# A minibinder for 3-dehydroquinate dehydratase, edit by edit

Let's begin with a glutamine. It sat on a strand of our target, bacterial 3-dehydroquinate dehydratase, and met a 69-residue minibinder in two ways: through backbone hydrogen bonds and through packing. The structures here, and which way each edit moved binding, were computed predictions that no measurement confirmed.

The target: MKKILLLNGPNLNLLGKREPGIYGEQTLRDLETRMKKIGEQNGVEITCFQSNHEGSLIDRLHQANEENYDGIIFNPGAYTHYSYAIRDAIAGISVPVIEVHISNIHARESFRHVSVTAPVTKGQIVGLGLKGYELAFEALLELAKERRSYGEN

The starting binder: SFEDMRLTIGKDENGNIFVHLEIGFEKEEEALKEMEKFIKIFKKFFSEEEVEEMRKQMKKQIKEHYEKQ

Computed backbone of the complex, before any changes:
Amino acid sequence: MKKILLLNGPNLNLLGKREPGIYGEQTLRDLETRMKKIGEQNGVEITCFQSNHEGSLIDRLHQANEENYDGIIFNPGAYTHYSYAIRDAIAGISVPVIEVHISNIHARESFRHVSVTAPVTKGQIVGLGLKGYELAFEALLELAKERRSYGEN
Amino acid sequence: SFEDMRLTIGKDENGNIFVHLEIGFEKEEEALKEMEKFIKIFKKFFSEEEVEEMRKQMKKQIKEHYEKQ
């Protein structure tokens, strides 16, 4: 495993900048820096991308596939619940995707909301804060170990 | 139709730990073996109580899946 994409959808650029008294001050850049450091410690290059634009997220998924990325950690934001275009993009690539949600899920925004993207991913992690991204990385490492054990050609 | 096992994990709106499995292995023993790999990862991130709850949920789902086969 050499290259992983950390992909964040709409409004994740505001992480840590809205309501810092409630959610703390960790920003998207803080997350990206931490994840890149964790990647380095495991011999993995983590590339980061965030967009509020559906088409840009789709294009980035396609690019990761074309560049032979080994995995994608993806928080699709609100597109999780209704973007069949993103669902189709994930389904159309061979790069494993793990879906992550930080936790902004209240009783009204609970797990009841359908994820149209989760069924085409390798798994979903919800409600664990920023630790969910680290768990997704560990899961991708374990998937890579199994893939090398099975299908070394 | 699945050649593997897909995992959803997290905390619900009440803060309770949950896990949901979509099982593609033909044999129950393969699913149980894969479950133990997930448990090994979970021990790095979750409390002992949380890990035991997830193990309980996974075992139940695996047993139910193969009883319908």
């Amino acid at each position: 495993m050499k290259k992983i994409l950390l992909l964040n959808g709409p409004n994740l650029n505001l992480l840590g900048k809205r309501e810092p008294g409630i959610y703390g001050e960790q920003t998207l850049r803080d997350l990206e820096t931490r994840m890149k450091k964790i990647g380095e410690q495991n011999g993995v290059e983590i590339t980061c991308f965030q967009s509020n634009h559906e088409g840009s997220l789709i294009d980035r998924l396609h690019q990761a596939n074309e560049e032979n990325y080994d995995g994608i950690i993806f928080n699709p934001g609100a597109y999780t619940h209704y973007s069949y275009a993103i669902r189709d993009a994930i389904a159309g690539i061979s790069v494993p995707v793990i879906e992550v949600h930080i936790s902004n899920i209240h009783a009204r925004e609970s797990f009841r909301h359908v994820s149209v993207t989760a069924p085409v991913t390798k798994g979903q992690i919800v409600g664990l804060g920023l630790k969910g991204y680290e768990l997704a990385f560990e899961a991708l490492l374990e998937l890579a170990k199994e893939r090398r054990s099975y299908g070394e050609n | 139709s699945f050649e593997d096992m897909r995992l959803t994990i997290g905390k619900d709106e009440n803060g309770n730990i949950f896990v949901h499995l979509e099982i593609g292995f033909e044999k129950e023993e393969e699913a149980l073996k894969e479950m133990e790999k997930f448990i090994k990862i979970f021990k790095k991130f979750f409390s002992e109580e949380e890990v035991e709850e997830m193990r309980k949920q996974m075992k139940k789902q695996i047993k139910e899946h193969y009883e319908k086969q």

That glutamine was Gln124. Along with the target's Val126, it paired with the binder's first strand, while the binder's first helix lay against a target helix bearing Leu135, Glu138 and Glu146. Each trial edited the current lead, the best binder up to that point.

## Trial 1: R6Q

Arg6, on the binder's first strand, rested against the target's Pro119, Lys122 and Gly123. With glutamine there, the design was about as likely to bind, by the model, and the edit was dropped. Gln6 hydrogen-bonded to the target backbone at Ala118 and Thr121, perhaps an even trade for the lost packing.

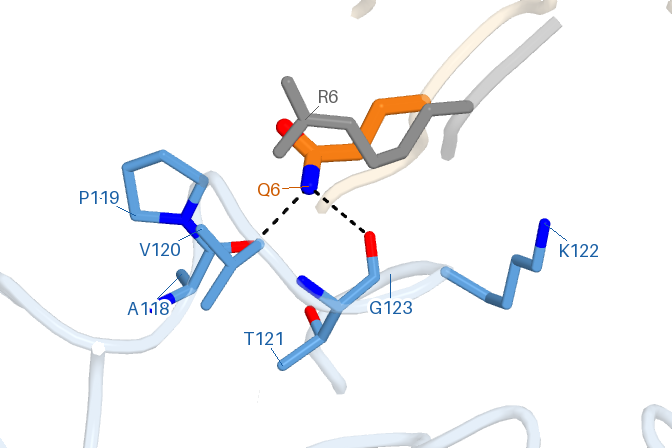
R6Q, with the old side chain gray, the new one orange and target residues Ala118 through Gly123 blue. Dashes in these pictures mark polar contacts in a single prediction; the discussion ignores those that don't recur across predictions.

## Trial 2: K37H

Lys37, on the binder's first helix, formed a salt bridge with the target's Glu146. Histidine left the predicted chance of binding essentially unchanged, so lysine stayed. His37 only grazed Glu146, suggesting that this bridge contributed little.

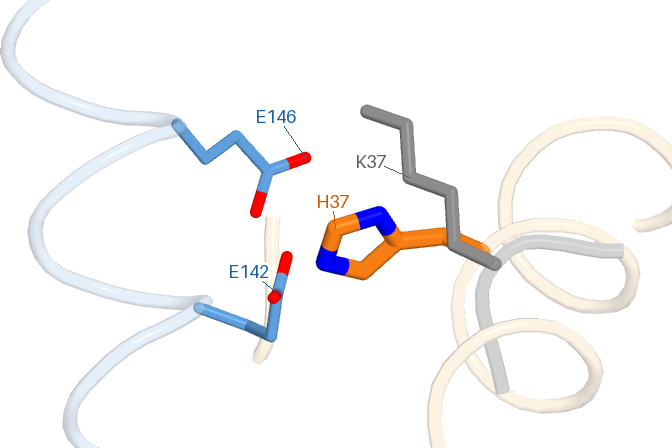
K37H beside the target's Glu142 and Glu146.

## Trial 3: E26M

Glu26 sat in a binder loop, with no lasting hold on the target. The model found the methionine version more likely to bind, and it became the current lead. Met26 made no regular contact either, so the contacts did not explain the gain.

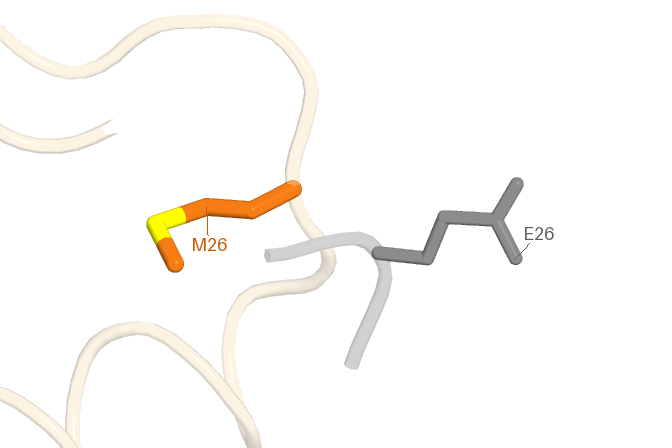
E26M, with no target residue near enough to draw.

## Trial 4: F42Y

Phe42, on the binder's first helix, had no consistent target partner. Adding a hydroxyl made the design less likely to bind, by the model. Tyr42 reached the target's Leu135, but the binder's Phe46 lost that contact, its Lys44 stopped packing against target Glu138, and its Lys11 lost a backbone bond to target Val126. Accommodating the hydroxyl may have unsettled the interface.

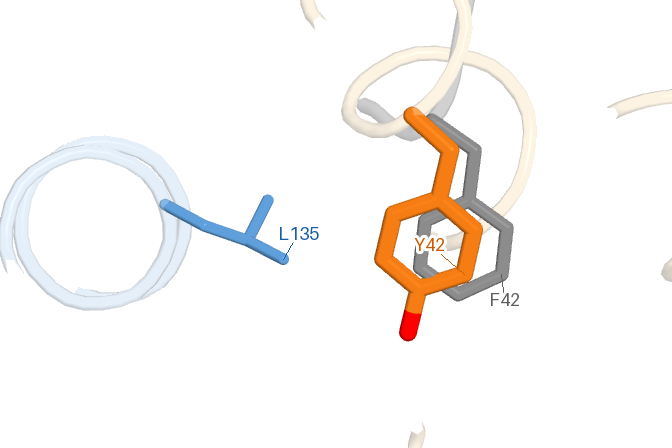
F42Y beside the target's Leu135.

## Trial 5: I9V and E34M

The binder's Ile9 paired its backbone with the target's Gln124 and Val126 and leaned on Ile125 and Leu135. Glu34, on the binder's first helix, had started near the like-charged target Glu146, though it had no persistent contact in the current lead. Together, the edits made binding more likely in the model, and both were kept.

Val9 retained the pairing and Ile125 but no longer reached Leu135, while Met34 brushed Glu146. Valine suits strands, and removing a negative charge near Glu146 might have helped, but neither edit was tested alone.

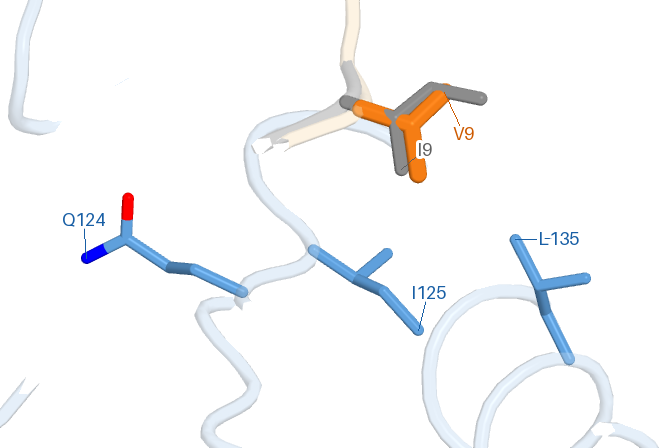
I9V with the target's Gln124, Ile125 and Leu135.

## Trial 6: E30D

Glu30, on the binder's first helix, did not engage the target. Shortened to aspartate, it gave a design predicted less likely to bind. Asp30 also found no partner; the cost may have come from aspartate's poorer fit in helices.

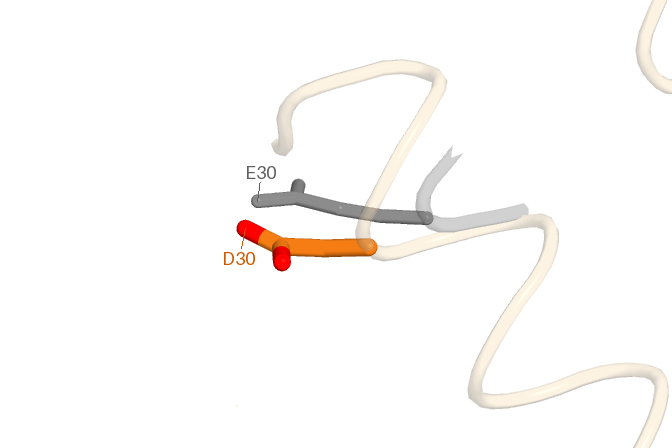
E30D, with no target residue in drawing range.

## Trial 7: F42Y

In the current lead, the binder's Phe42 just skimmed the target's Leu135. By the model, tyrosine again left the design less likely to bind. Tyr42 settled against Leu135, and the binder's Lys44 lost its packing with target Glu138. That loss accompanied both attempts, hinting that tyrosine disturbed how the helix sat.

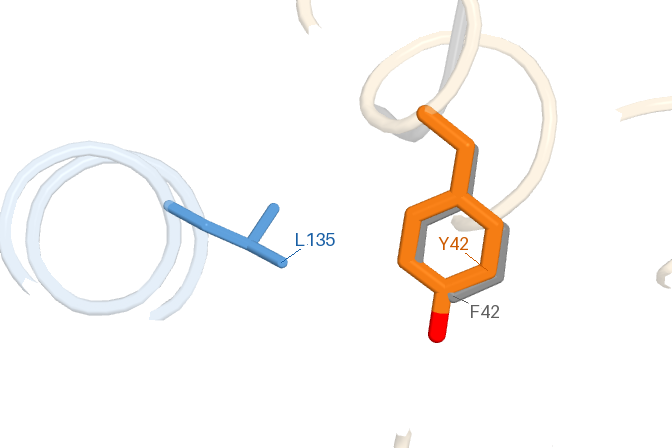
F42Y and the target's Leu135.

## Trial 8: K33R

Lys33, on the binder's first helix, had no stable target contact. Arginine was neither more nor less likely to give binding in the model, and was not kept. Arg33 also went unpartnered, so the target probably saw little difference.

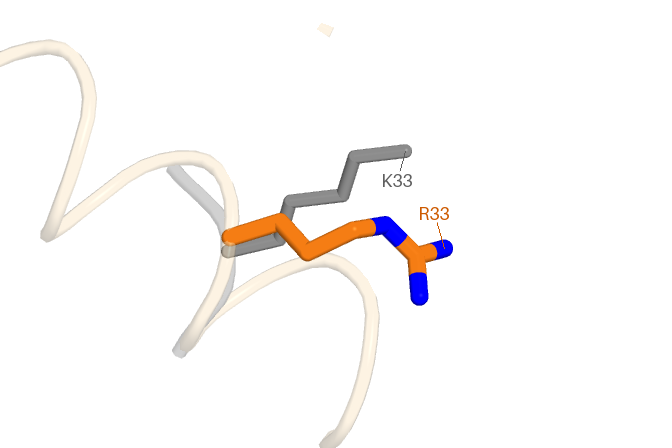
K33R, with no target residue close enough to show.

## Trial 9: E3D

Glu3, in the binder's opening loop, made a salt bridge to the target's Arg147. The computed likelihood of binding held about level with aspartate, and glutamate stayed. Asp3 bridged to the target's Lys122 instead, apparently a comparable charge pair.

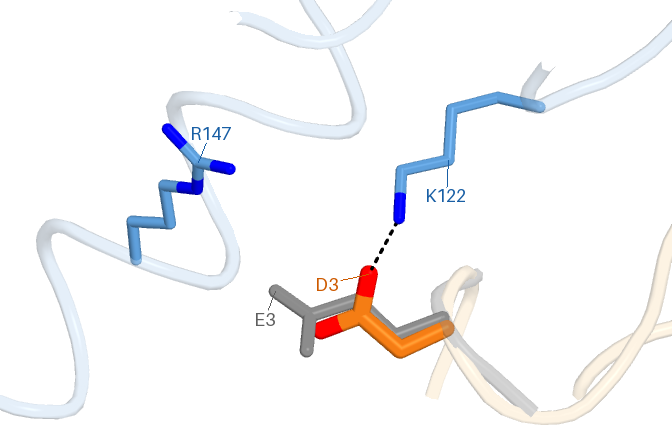
E3D with the target's Lys122 and Arg147.

## Trial 10: L7V

Leu7, on the binder's first strand, bonded backbone to backbone with the target's Gln124. Valine made the design more likely to bind, by the model, and joined the current lead. Val7 made the same bond, so the contacts offered no explanation. Its branching close to the backbone may have favored the extended shape needed for pairing.

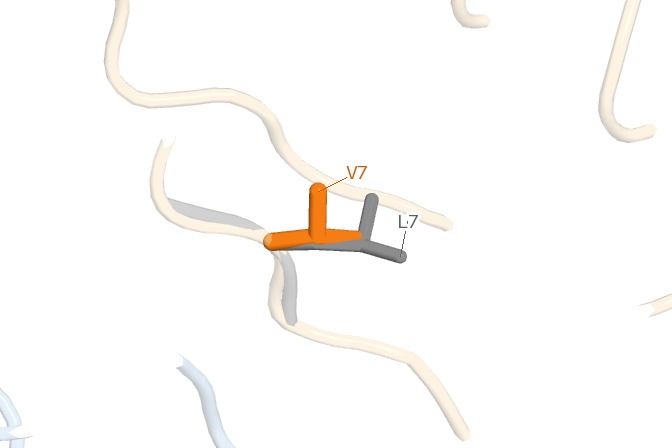
L7V, shown without target residues.

## Trial 11: F45Y

Phe45, on the binder's first helix, nestled among the target's Glu134, Leu135 and Glu138. The tyrosine version was far less likely to bind, according to the model. Tyr45 kept those neighbors and hydrogen-bonded to the backbone of Glu134. Elsewhere, the binder's Arg6 gained contact with target Gly123, but its Glu3 lost a bridge to target Lys122 and its Lys11 a backbone bond to target Val126. Making room for the hydroxyl may have shifted the binder.

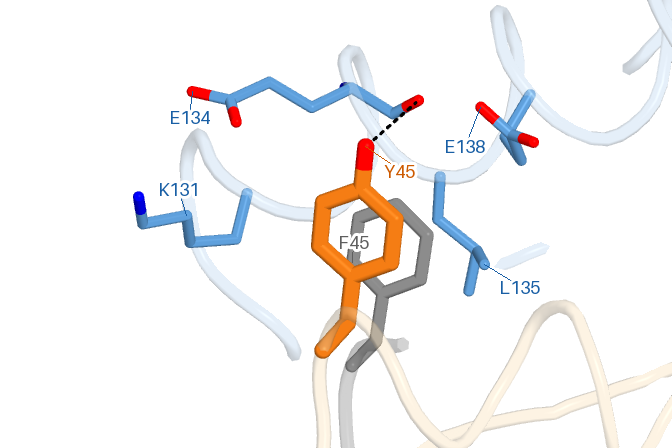
F45Y among the target's Lys131, Glu134, Leu135 and Glu138.

## Trial 12: K11M

Lys11, on the binder's first strand, used its backbone to bond with the target's Asn104 and Val126, and lay against Leu128. With methionine, predicted binding became less likely. Met11 preserved all these contacts, and the binder's Arg6 picked up target Gly123, leaving the decline unexplained. Possibly the lost charge mattered.

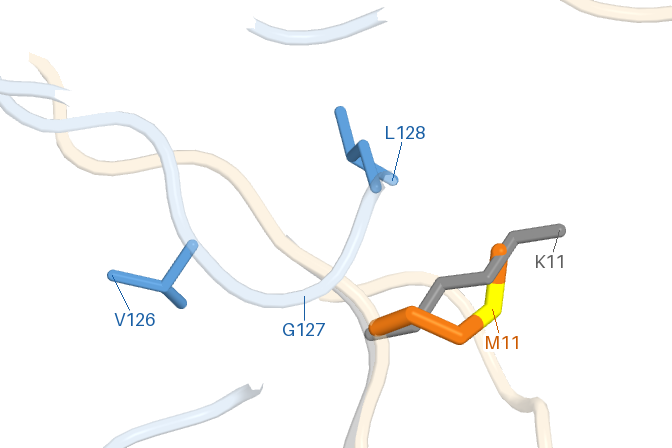
K11M beside the target's Val126, Gly127 and Leu128.

## Trial 13: K44H

Lys44, on the binder's first helix, lay along the target's Glu138 and formed a salt bridge with it. The model judged the histidine design far less likely to bind. His44 still touched Glu138 and hydrogen-bonded to it, and the binder's Arg6 gained target Gly123, but the bridge was gone. A shorter, mostly neutral side chain probably could not replace lysine's charge.

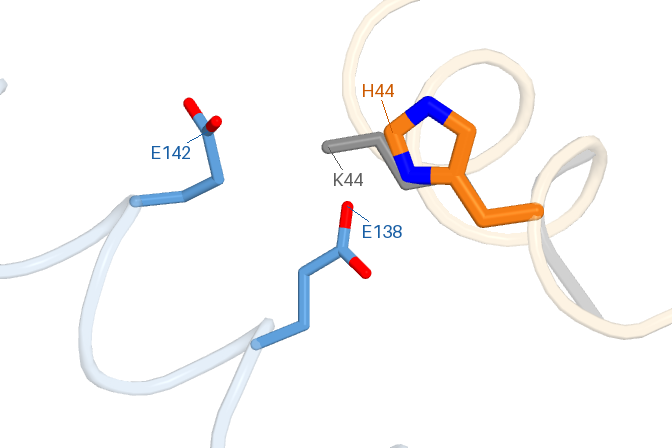
K44H with the target's Glu138 and Glu142.

## Trial 14: K11M and E13K

The binder's Lys11 contacted the target's Asn104, Val126 and Leu128, while Glu13, in the following binder loop, only approached Asn104. Editing both left the design less likely to bind, by the model. Met11 kept its contacts, Lys13 lightly met target Asn104 and Ala107, and the binder's Phe45 gained packing and a backbone hydrogen bond with target Lys131. K11M alone had also fallen short, and E13K did not rescue it.

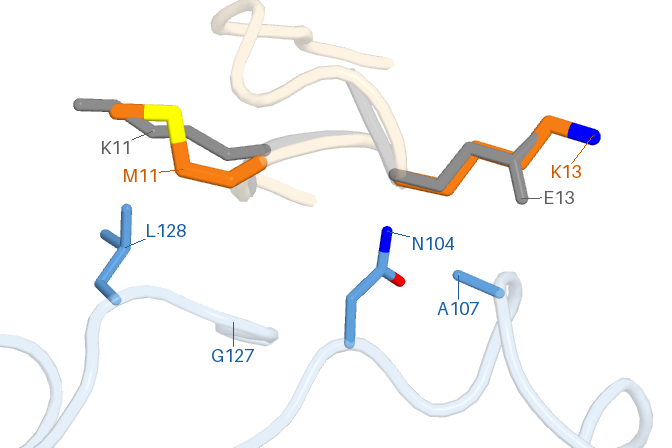
K11M and E13K with the target's Asn104, Ala107, Gly127 and Leu128.

## Trial 15: F45I

The ring of the binder's Phe45 spanned the target's Glu134, Leu135 and Glu138. With isoleucine, modelled binding became far less likely. Ile45 reached only Leu135. The binder's Arg6 and Ile41 gained contacts, but its Phe2, Glu3 and Val9 lost links to the target's Glu146, Lys122 and Ile125, respectively. Taken with F45Y, this suggested a site suited to a broad ring without a polar tip.

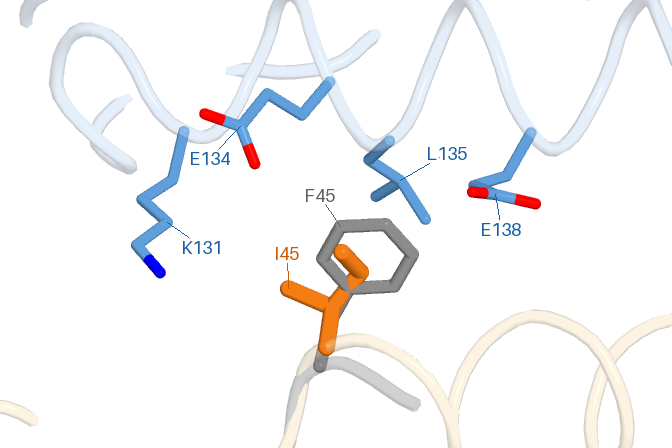
F45I among the target's Lys131, Glu134, Leu135 and Glu138.

## Trial 16: K33R

The binder's Lys33 still lacked a regular target partner. In the model, the arginine version was about as likely to bind, and the current lead stood. Arg33 stayed clear too, consistent with a mild swap outside the interface.

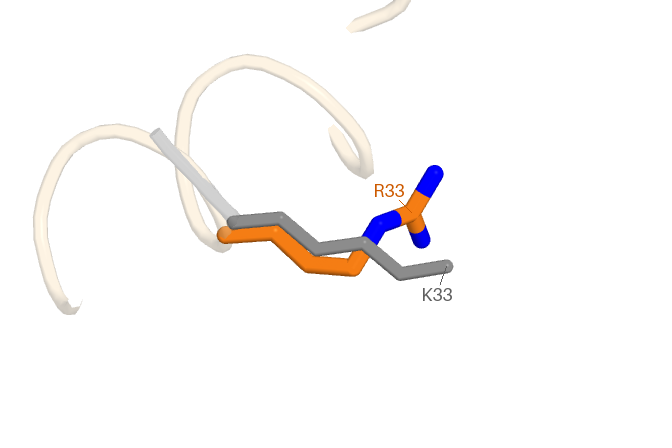
K33R, with no target residue near enough to appear.

## Trial 17: K11M and K33R

These edits replaced the binder's Lys11, which met the target's Asn104, Val126 and Leu128, and its unpartnered Lys33. The combination was predicted less likely to bind. Met11 held the same contacts and Arg33 added none. Given the single edits, K11M was the probable cause.

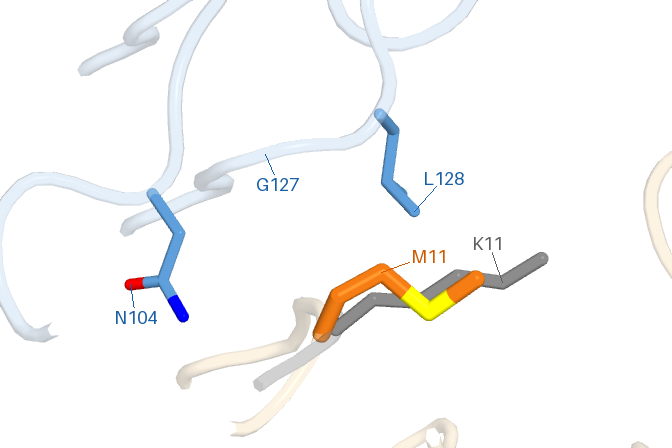
K11M beside the target's Asn104, Gly127 and Leu128.

## Trial 18: M54L

Met54, on the binder's second helix, made no sustained contact with the target. By the model, leucine made the design more likely to bind, and it was kept. Leu54 also stayed off the target, and the binder's Val9 lost its packing with target Ile125. The contacts did not account for the gain, though leucine may have steadied the binder's own fold.

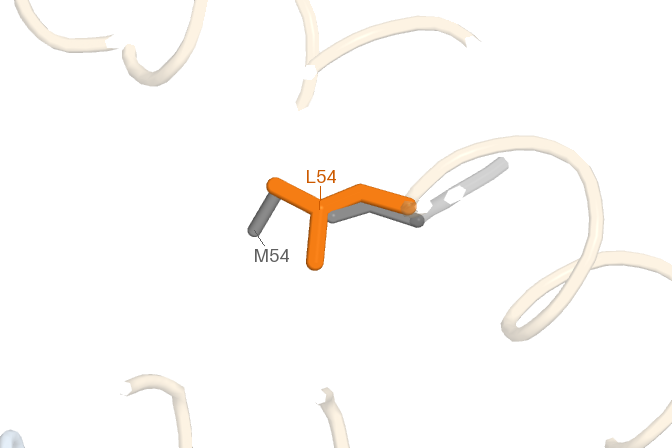
M54L, with no target residue close enough to draw.

## L7V, I9V, E26M, E34M and M54L together

The best design carried these five edits. By the model, it was far more likely to bind than the starting binder, and its interface was predicted with confidence.

Its sequence: SFEDMRVTVGKDENGNIFVHLEIGFMKEEEALKMMEKFIKIFKKFFSEEEVEELRKQMKKQIKEHYEKQ

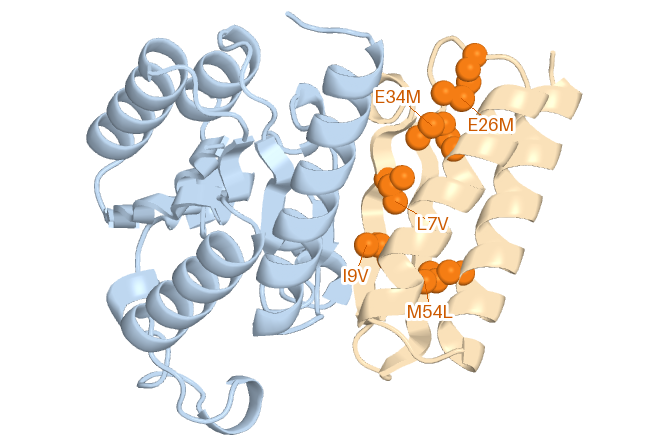
The final complex, with the target pale blue, the binder pale orange and the changed side chains as orange spheres.

So what did this target want? The predictions favored a binder strand paired with the target's Gln124 and Val126 through positions 7, 9 and 11. Valine suited position 7, valine at 9 was accepted alongside E34M, and lysine beat methionine at 11. Against the target helix, they favored phenylalanine at binder position 45, over Leu135, and a positively charged lysine at 44, opposite Glu138. The binder's Phe2, Phe18, Ile41 and Phe46 supplied further nonpolar packing, though they were never varied, while positions 3, 6 and 37 each tolerated another polar residue.

The predictions argued against tyrosine at binder positions 42 and 45, isoleucine at 45, histidine at 44 and aspartate at 30, even where a new contact appeared. They favored preserving the central contacts while trying strand-friendly residues in the pairing strand and modest edits away from the interface.